Tuning a minibinder against a Chloroflexota nucleotidyltransferase domain

The surface covered by the binder consisted of one face of a helix, a short strand beside it and some neighboring loops, with hydrophobic side chains lying among acidic ones. It belonged to our target, a nucleotidyltransferase domain-containing protein from Chloroflexota.

The target sequence was: MRYHSRRQEAAMSEENLLPQLRKLRESLGRYPNVLAVFLFGSQVDGYATPQSDIDLAVLFERDPDLEEELALGAALCQILETERVDVVNLNRAHLLLRHRAICGRLLYERDAERVSDFIESTIRRYVDYAPDLAAYYRDYDRALEEAYGIRHDQGTGEDSVY

The starting minibinder, 91 residues long, was: SYELKMLKYMVKFFIKLLDQLMREDPGVDPELMAYLMREIREIQGETEKALEMAKDPAGEAEAMEMMKELMGQIKELIKELQAEIERVEAQ

Predicted complex (target, then binder):
Amino acid sequence: MRYHSRRQEAAMSEENLLPQLRKLRESLGRYPNVLAVFLFGSQVDGYATPQSDIDLAVLFERDPDLEEELALGAALCQILETERVDVVNLNRAHLLLRHRAICGRLLYERDAERVSDFIESTIRRYVDYAPDLAAYYRDYDRALEEAYGIRHDQGTGEDSVY
Amino acid sequence: SYELKMLKYMVKFFIKLLDQLMREDPGVDPELMAYLMREIREIQGETEKALEMAKDPAGEAEAMEMMKELMGQIKELIKELQAEIERVEAQ
Repeated sequence: MRYHSRRQEAAMSEENLLPQLRKLRESLGRYPNVLAVFLFGSQVDGYATPQSDIDLAVLFERDPDLEEELALGAALCQILETERVDVVNLNRAHLLLRHRAICGRLLYERDAERVSDFIESTIRRYVDYAPDLAAYYRDYDRALEEAYGIRHDQGTGEDSVY
Repeated sequence: SYELKMLKYMVKFFIKLLDQLMREDPGVDPELMAYLMREIREIQGETEKALEMAKDPAGEAEAMEMMKELMGQIKELIKELQAEIERVEAQ
């Protein structure tokens, strides 16, 4: 039975990334045009394989030209010690990709207020575009309240973040 | 080597961008896109030669010089592609 082998490969992939992600976070302060970096895709949703890319989504202070995007991507590959990196420019990404990225893991932020504004704007636009998804989130919040007594829209947590 | 990793990333980045532009932007010049695709594929092949050369410690310095030259060539192709994007956006 080979199920054991496949699970080991996935676990090794995630383990190998954690130290490099810490190094990445420590290095990003040298890039003033980078406002935020999100990890998303297979590395977050549990389907990563050894051949999977590290999907990074970058929010920039000002939209870079191609040379700046290339230079950042090359630097990220150097820091992560792999060329299996896919870098998405969030300033130019379509709404569905923006939403998928912010649902991932926030690795780095330079300006928490501006990053929070981007996240909120993306969610608001996505909810307006995808009513069925809005209904899902309302059902999820209701389930949390029923299970744990958490009042999601009572000014706890979310309001205090802003 | 991390230079090789950087070069492989740069090749992948360029091919992905060309493929996206050809599929999504009807205003790009198809002869230019075909030329740039041929150029980056040649660079990709030369990258493999540099990798082979670097396997021998005696060839490592020459391979490094070759990789730096190839990265420079990709940067020049990026400028050509950026200029084409700007031309199309001005229309």

The binder met the target with its first and third helices. All structures and binding effects here were computed, and none was tested by experiment. Each mutant was built on the best design so far, which I'll call the baseline, and compared with it.

We began with K12I, and the predicted outcome was a gain of affinity. In helix 1, the lysine had formed a salt bridge with target D53 and hydrogen bonds to the backbone of E83 and V85. Isoleucine could do neither and simply rested against E83. The whole binder also shifted, bringing its M6 onto target A75 and its Y9 onto Q78 and E83, while some other helix 1 contacts lapsed. The benefit may therefore have come from the new seating. K12I became the baseline.

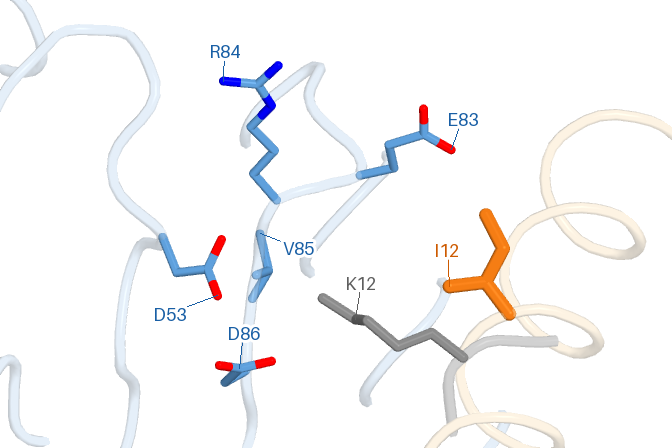
K12I beside target D53, E83, R84, V85 and D86, with the old side chain gray, the new one orange and the target's residues blue. Throughout, dashed lines are the polar contacts of just the one model drawn; the description keeps to bonds found in a majority of the models.

With I78F, in helix 3, the modeled complex bound much less tightly than the baseline. Isoleucine had lain against target L66, E67 and L70. Phenylalanine kept the last two but lost L66, and binder M10 came away from L70. The ring was probably too bulky to nestle against both leucines.

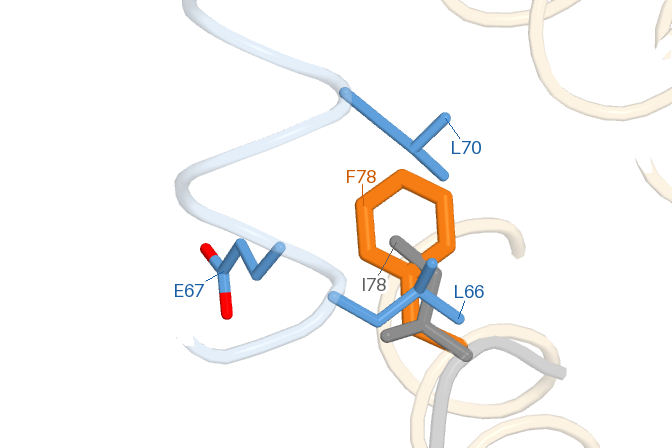
I78F with target L66, E67 and L70.

In simulations, L81I bound far less favorably. This helix 3 leucine had touched target L66, and the mutant had no reliable placement on the target, so there were no new contacts to read. Isoleucine is the same size but branches closer to the backbone, suggesting that shape mattered as well as hydrophobicity.

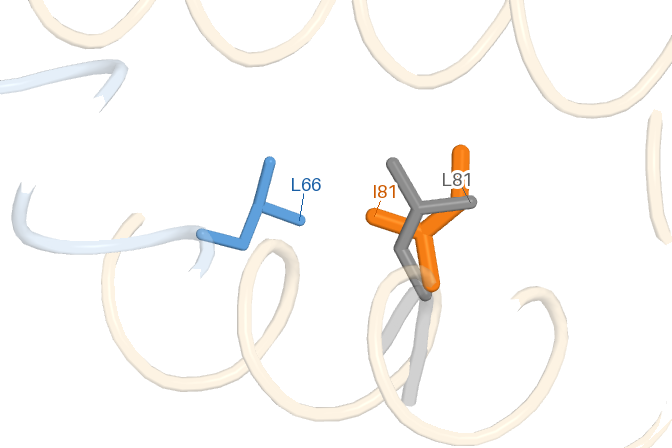
L81I, overlaid on the earlier design's pose, near target L66.

F13L was predicted to be a much weaker binder. From helix 1, the phenylalanine had spanned the target's helix and strand, touching G73, A74, C77, V85 and V87. With leucine, the binding arrangement became uncertain. Perhaps the shorter side chain covered too little of that patch and offered nothing in exchange.

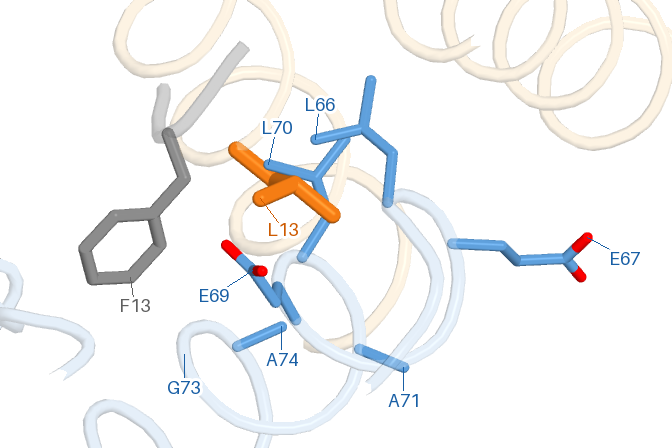
F13L, overlaid on the earlier design's pose, with target L66, E67, E69, L70, A71, G73 and A74.

For Q82Y, the prediction was a large loss of affinity. The helix 3 glutamine had both leaned on target L66 and hydrogen-bonded to its backbone. Again, no dependable pose emerged. A rigid ring plausibly could not put a hydrogen-bonding group where the flexible amide had sat.

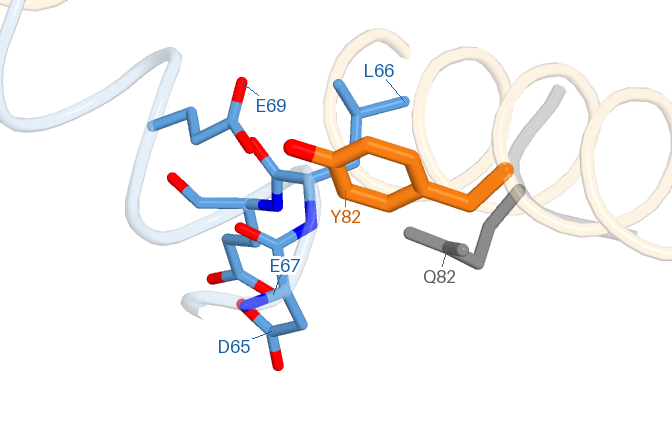
Q82Y, overlaid on the earlier design's pose, with target D65, L66, E67 and E69.

The K16E complex was computed to bind less tightly than the baseline. The helix 1 lysine had donated a hydrogen bond to the backbone of target V85 and paired with D86. Glutamate only grazed V85. Reversing the charge beside an acidic stretch of the target was the likely cost.

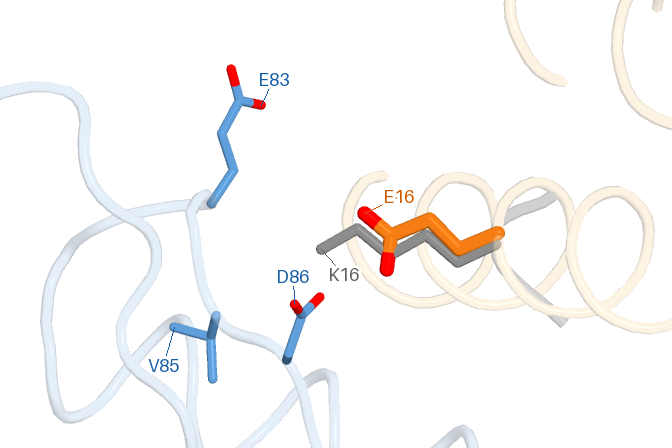
K16E with target E83, V85 and D86.

In the models, K75V bound less favorably. Lysine has a hydrocarbon stem and a charged tip, and here in helix 3 it had used both, lying along target E67 and forming a salt bridge with it. Valine hardly reached E67, so it was probably too short.

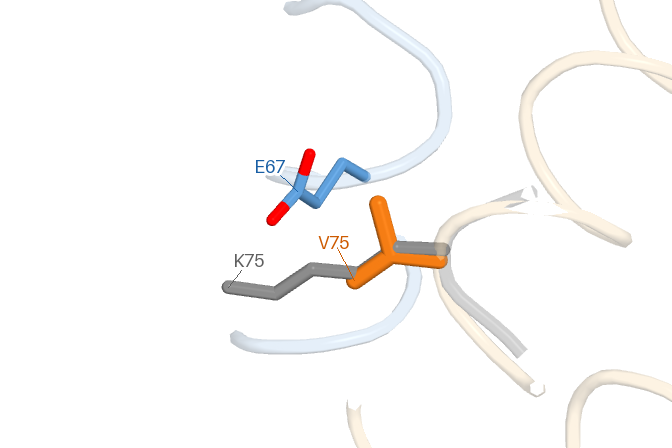
K75V with target E67.

Q82R was expected to be a weaker binder than the baseline. Glutamine's hydrogen bond and snug contact with target L66 gave way to a faint brush with L66 and E67, and binder K75 stopped packing on E67. Arginine has hydrogen-bond donors to spare, but its length apparently put them in the wrong place.

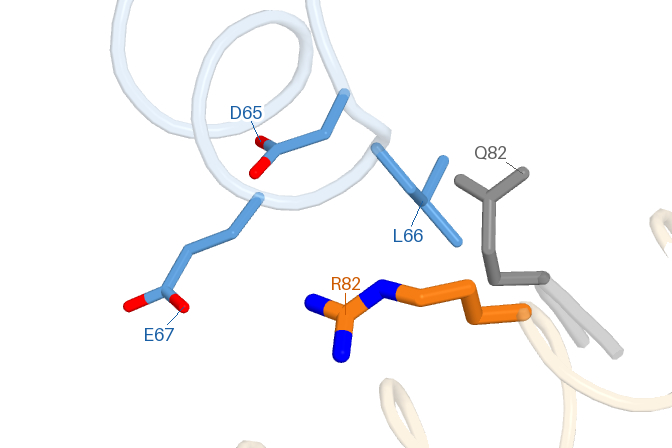
Q82R with target D65, L66 and E67.

For K16R, the predicted result was a gain of affinity. Arginine kept lysine's hydrogen bond to the backbone of target V85 and added one to the backbone of E83, although the D86 salt bridge went, as did binder F13's contact with V85. Its broad guanidinium group can serve several carbonyls at once, which may have outweighed those losses. K16R joined the baseline.

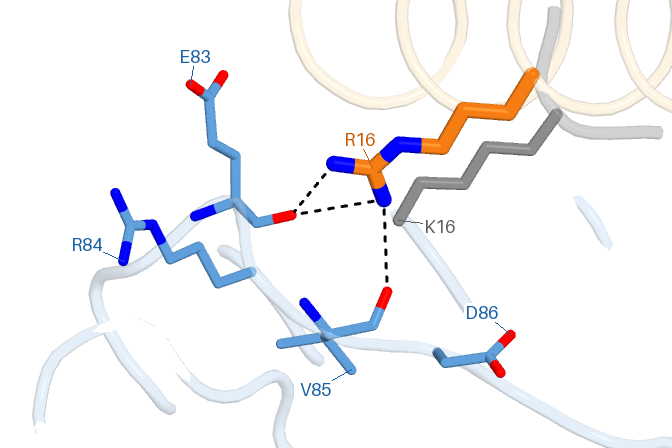
K16R with target E83, R84, V85 and D86.

The mutant combining Y2S, M10I and I78Y bound much less tightly in the modeled complex. In helix 1, serine replaced tyrosine's packing on target Q78 with a backbone hydrogen bond, and isoleucine at 10 touched A74 where methionine had touched L70 and A71. Tyrosine at 78 lost target L66, and binder K75 let go of E67. The blame could not be divided, though the missing L66 contact echoed I78F.

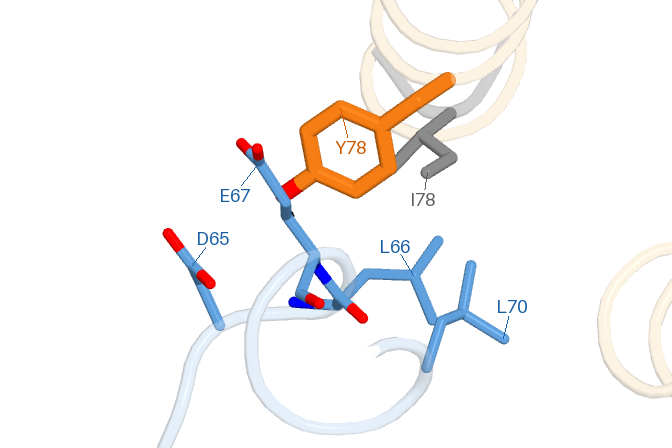
I78Y, one of this mutant's three mutations, with target D65, L66, E67 and L70.

Simulations had F13Y binding far less favorably than the baseline. Tyrosine kept phenylalanine's contacts with target G73, C77 and V87 and even added a hydrogen bond to the V85 backbone. However, binder M10 lost L70 and A71. Accommodating a hydroxyl at the end of a rigid ring may have disturbed the packing nearby.

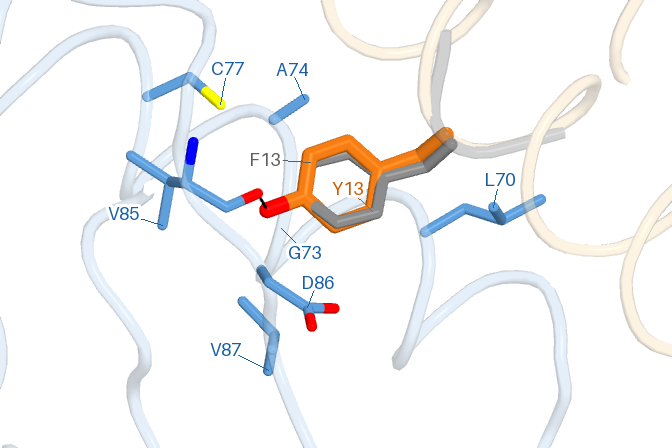
F13Y, with the old binder overlaid on the new pose, beside target L70, G73, A74, C77, V85, D86 and V87.

K75Y was predicted to be about the same as the baseline in binding. Tyrosine gave up the salt bridge but still lay against target E67, while binder M10 lost A71. Taken with the valine result, this suggested that reaching E67 mattered more than carrying a charge. The baseline kept its lysine.

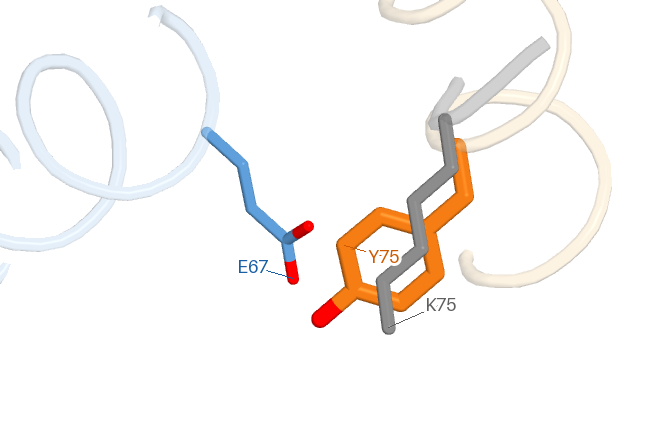
K75Y with target E67.

For Y9D, the forecast was a large loss of affinity. The helix 1 tyrosine had covered target A74, C77, Q78 and E83. Aspartate still touched the first two and hydrogen-bonded to Q78, but brought a negative charge close to E83. That repulsion probably dominated, even though binder K8 gained a salt bridge with E83 and binder F13 regained V85.

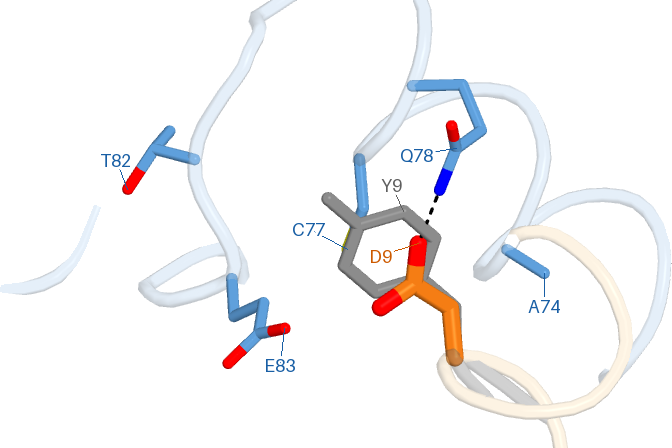
Y9D with target A74, C77, Q78, T82 and E83.

With Y9N, F13Q and Q20R together, all in helix 1, the complex was computed to bind more tightly than the baseline. Asparagine touched target A74 and C77 and hydrogen-bonded to Q78, as aspartate had, but without the charge. Glutamine at 13 kept G73, gave up C77 and V87, and hydrogen-bonded to the V85 backbone. Position 20, previously without a lasting contact, now bonded to the V87 backbone. Binder K8 paired with target E83, while binder R16 traded its V85 hydrogen bond for a salt bridge with D53 and contact with R84.

Flexible or small polar side chains seemed to have replaced the two rings with a network of hydrogen bonds. No single mutation could take the credit, and all three entered the baseline.

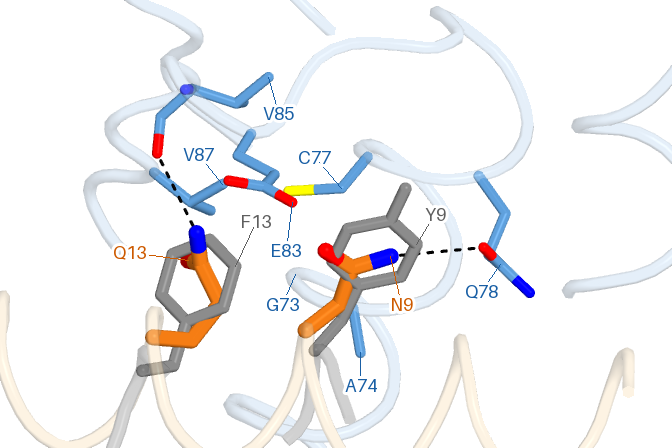
F13Q and Y9N with target G73, A74, C77, Q78, E83, V85 and V87.

In simulations, the combination of M6Y, Q82L and E89Q bound far less favorably. Tyrosine at 6 kept methionine's contacts with target A74 and Q78 but lost A75. In helix 3, leucine at 82 lost the hydrogen bond to target L66 and scarcely touched it, and neutralizing E89 removed a salt bridge with target R92. Binder R16 lost R84 and D86 while regaining its V85 hydrogen bond, and binder L17 and R20 picked up L70 and D86, respectively. Any of the mutations might have been responsible, though the trouble at 82 was familiar.

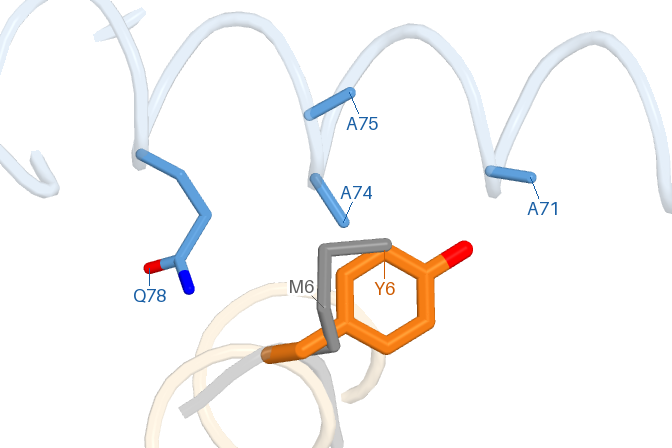
M6Y, one of this mutant's three mutations, with target A71, A74, A75 and Q78.

K5R was predicted to be essentially no different from the baseline in binding. Lysine and arginine alike only skimmed target Q78 from helix 1, so the swap presumably had little to act on. It was not kept.

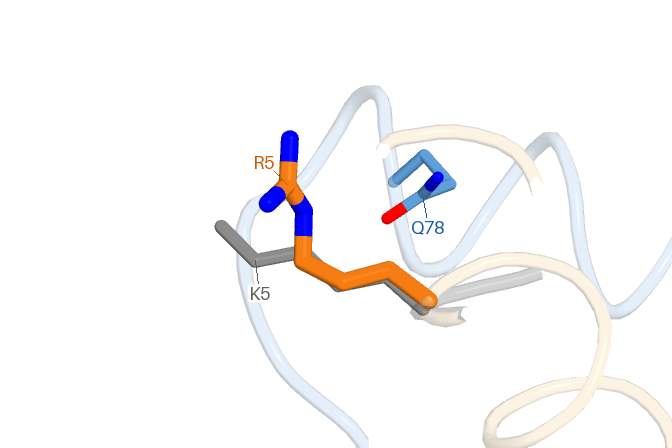
K5R with target Q78.

The best design overall therefore carried Y9N, K12I, F13Q, K16R and Q20R. It was predicted to bind far better than the starting design, with a confidently modeled interface.

Its sequence was: SYELKMLKNMVIQFIRLLDRLMREDPGVDPELMAYLMREIREIQGETEKALEMAKDPAGEAEAMEMMKELMGQIKELIKELQAEIERVEAQ

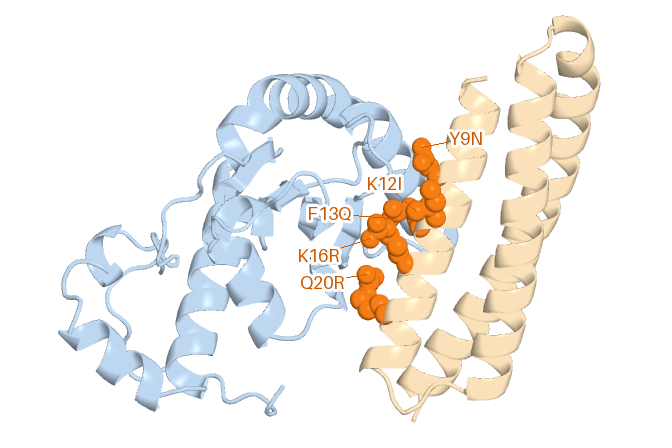
The final complex, with the target pale blue, the binder pale orange and the side chains that differ from the start as orange spheres.

So what did this target want? Around its L66 and L70, the predictions favored closely fitted aliphatic side chains: binder I78 and L81, with M10 and L17 alongside, and Q82 bonding to the L66 backbone. Binder position 75 seemed to need enough reach to lie against target E67. Binder M6 rested on target A74, A75 and Q78, and binder E89 paired with target R92, though neither was tested alone.

Toward the target's strand and acidic loops, the predictions favored isoleucine over lysine at binder position 12, arginine at 16, and the polar set N9, Q13 and R20 taken together. They argued against acidic side chains at 9 or 16, rings at 78, isoleucine at 81, valine at 75, leucine or tyrosine at 13, and every replacement tried for Q82.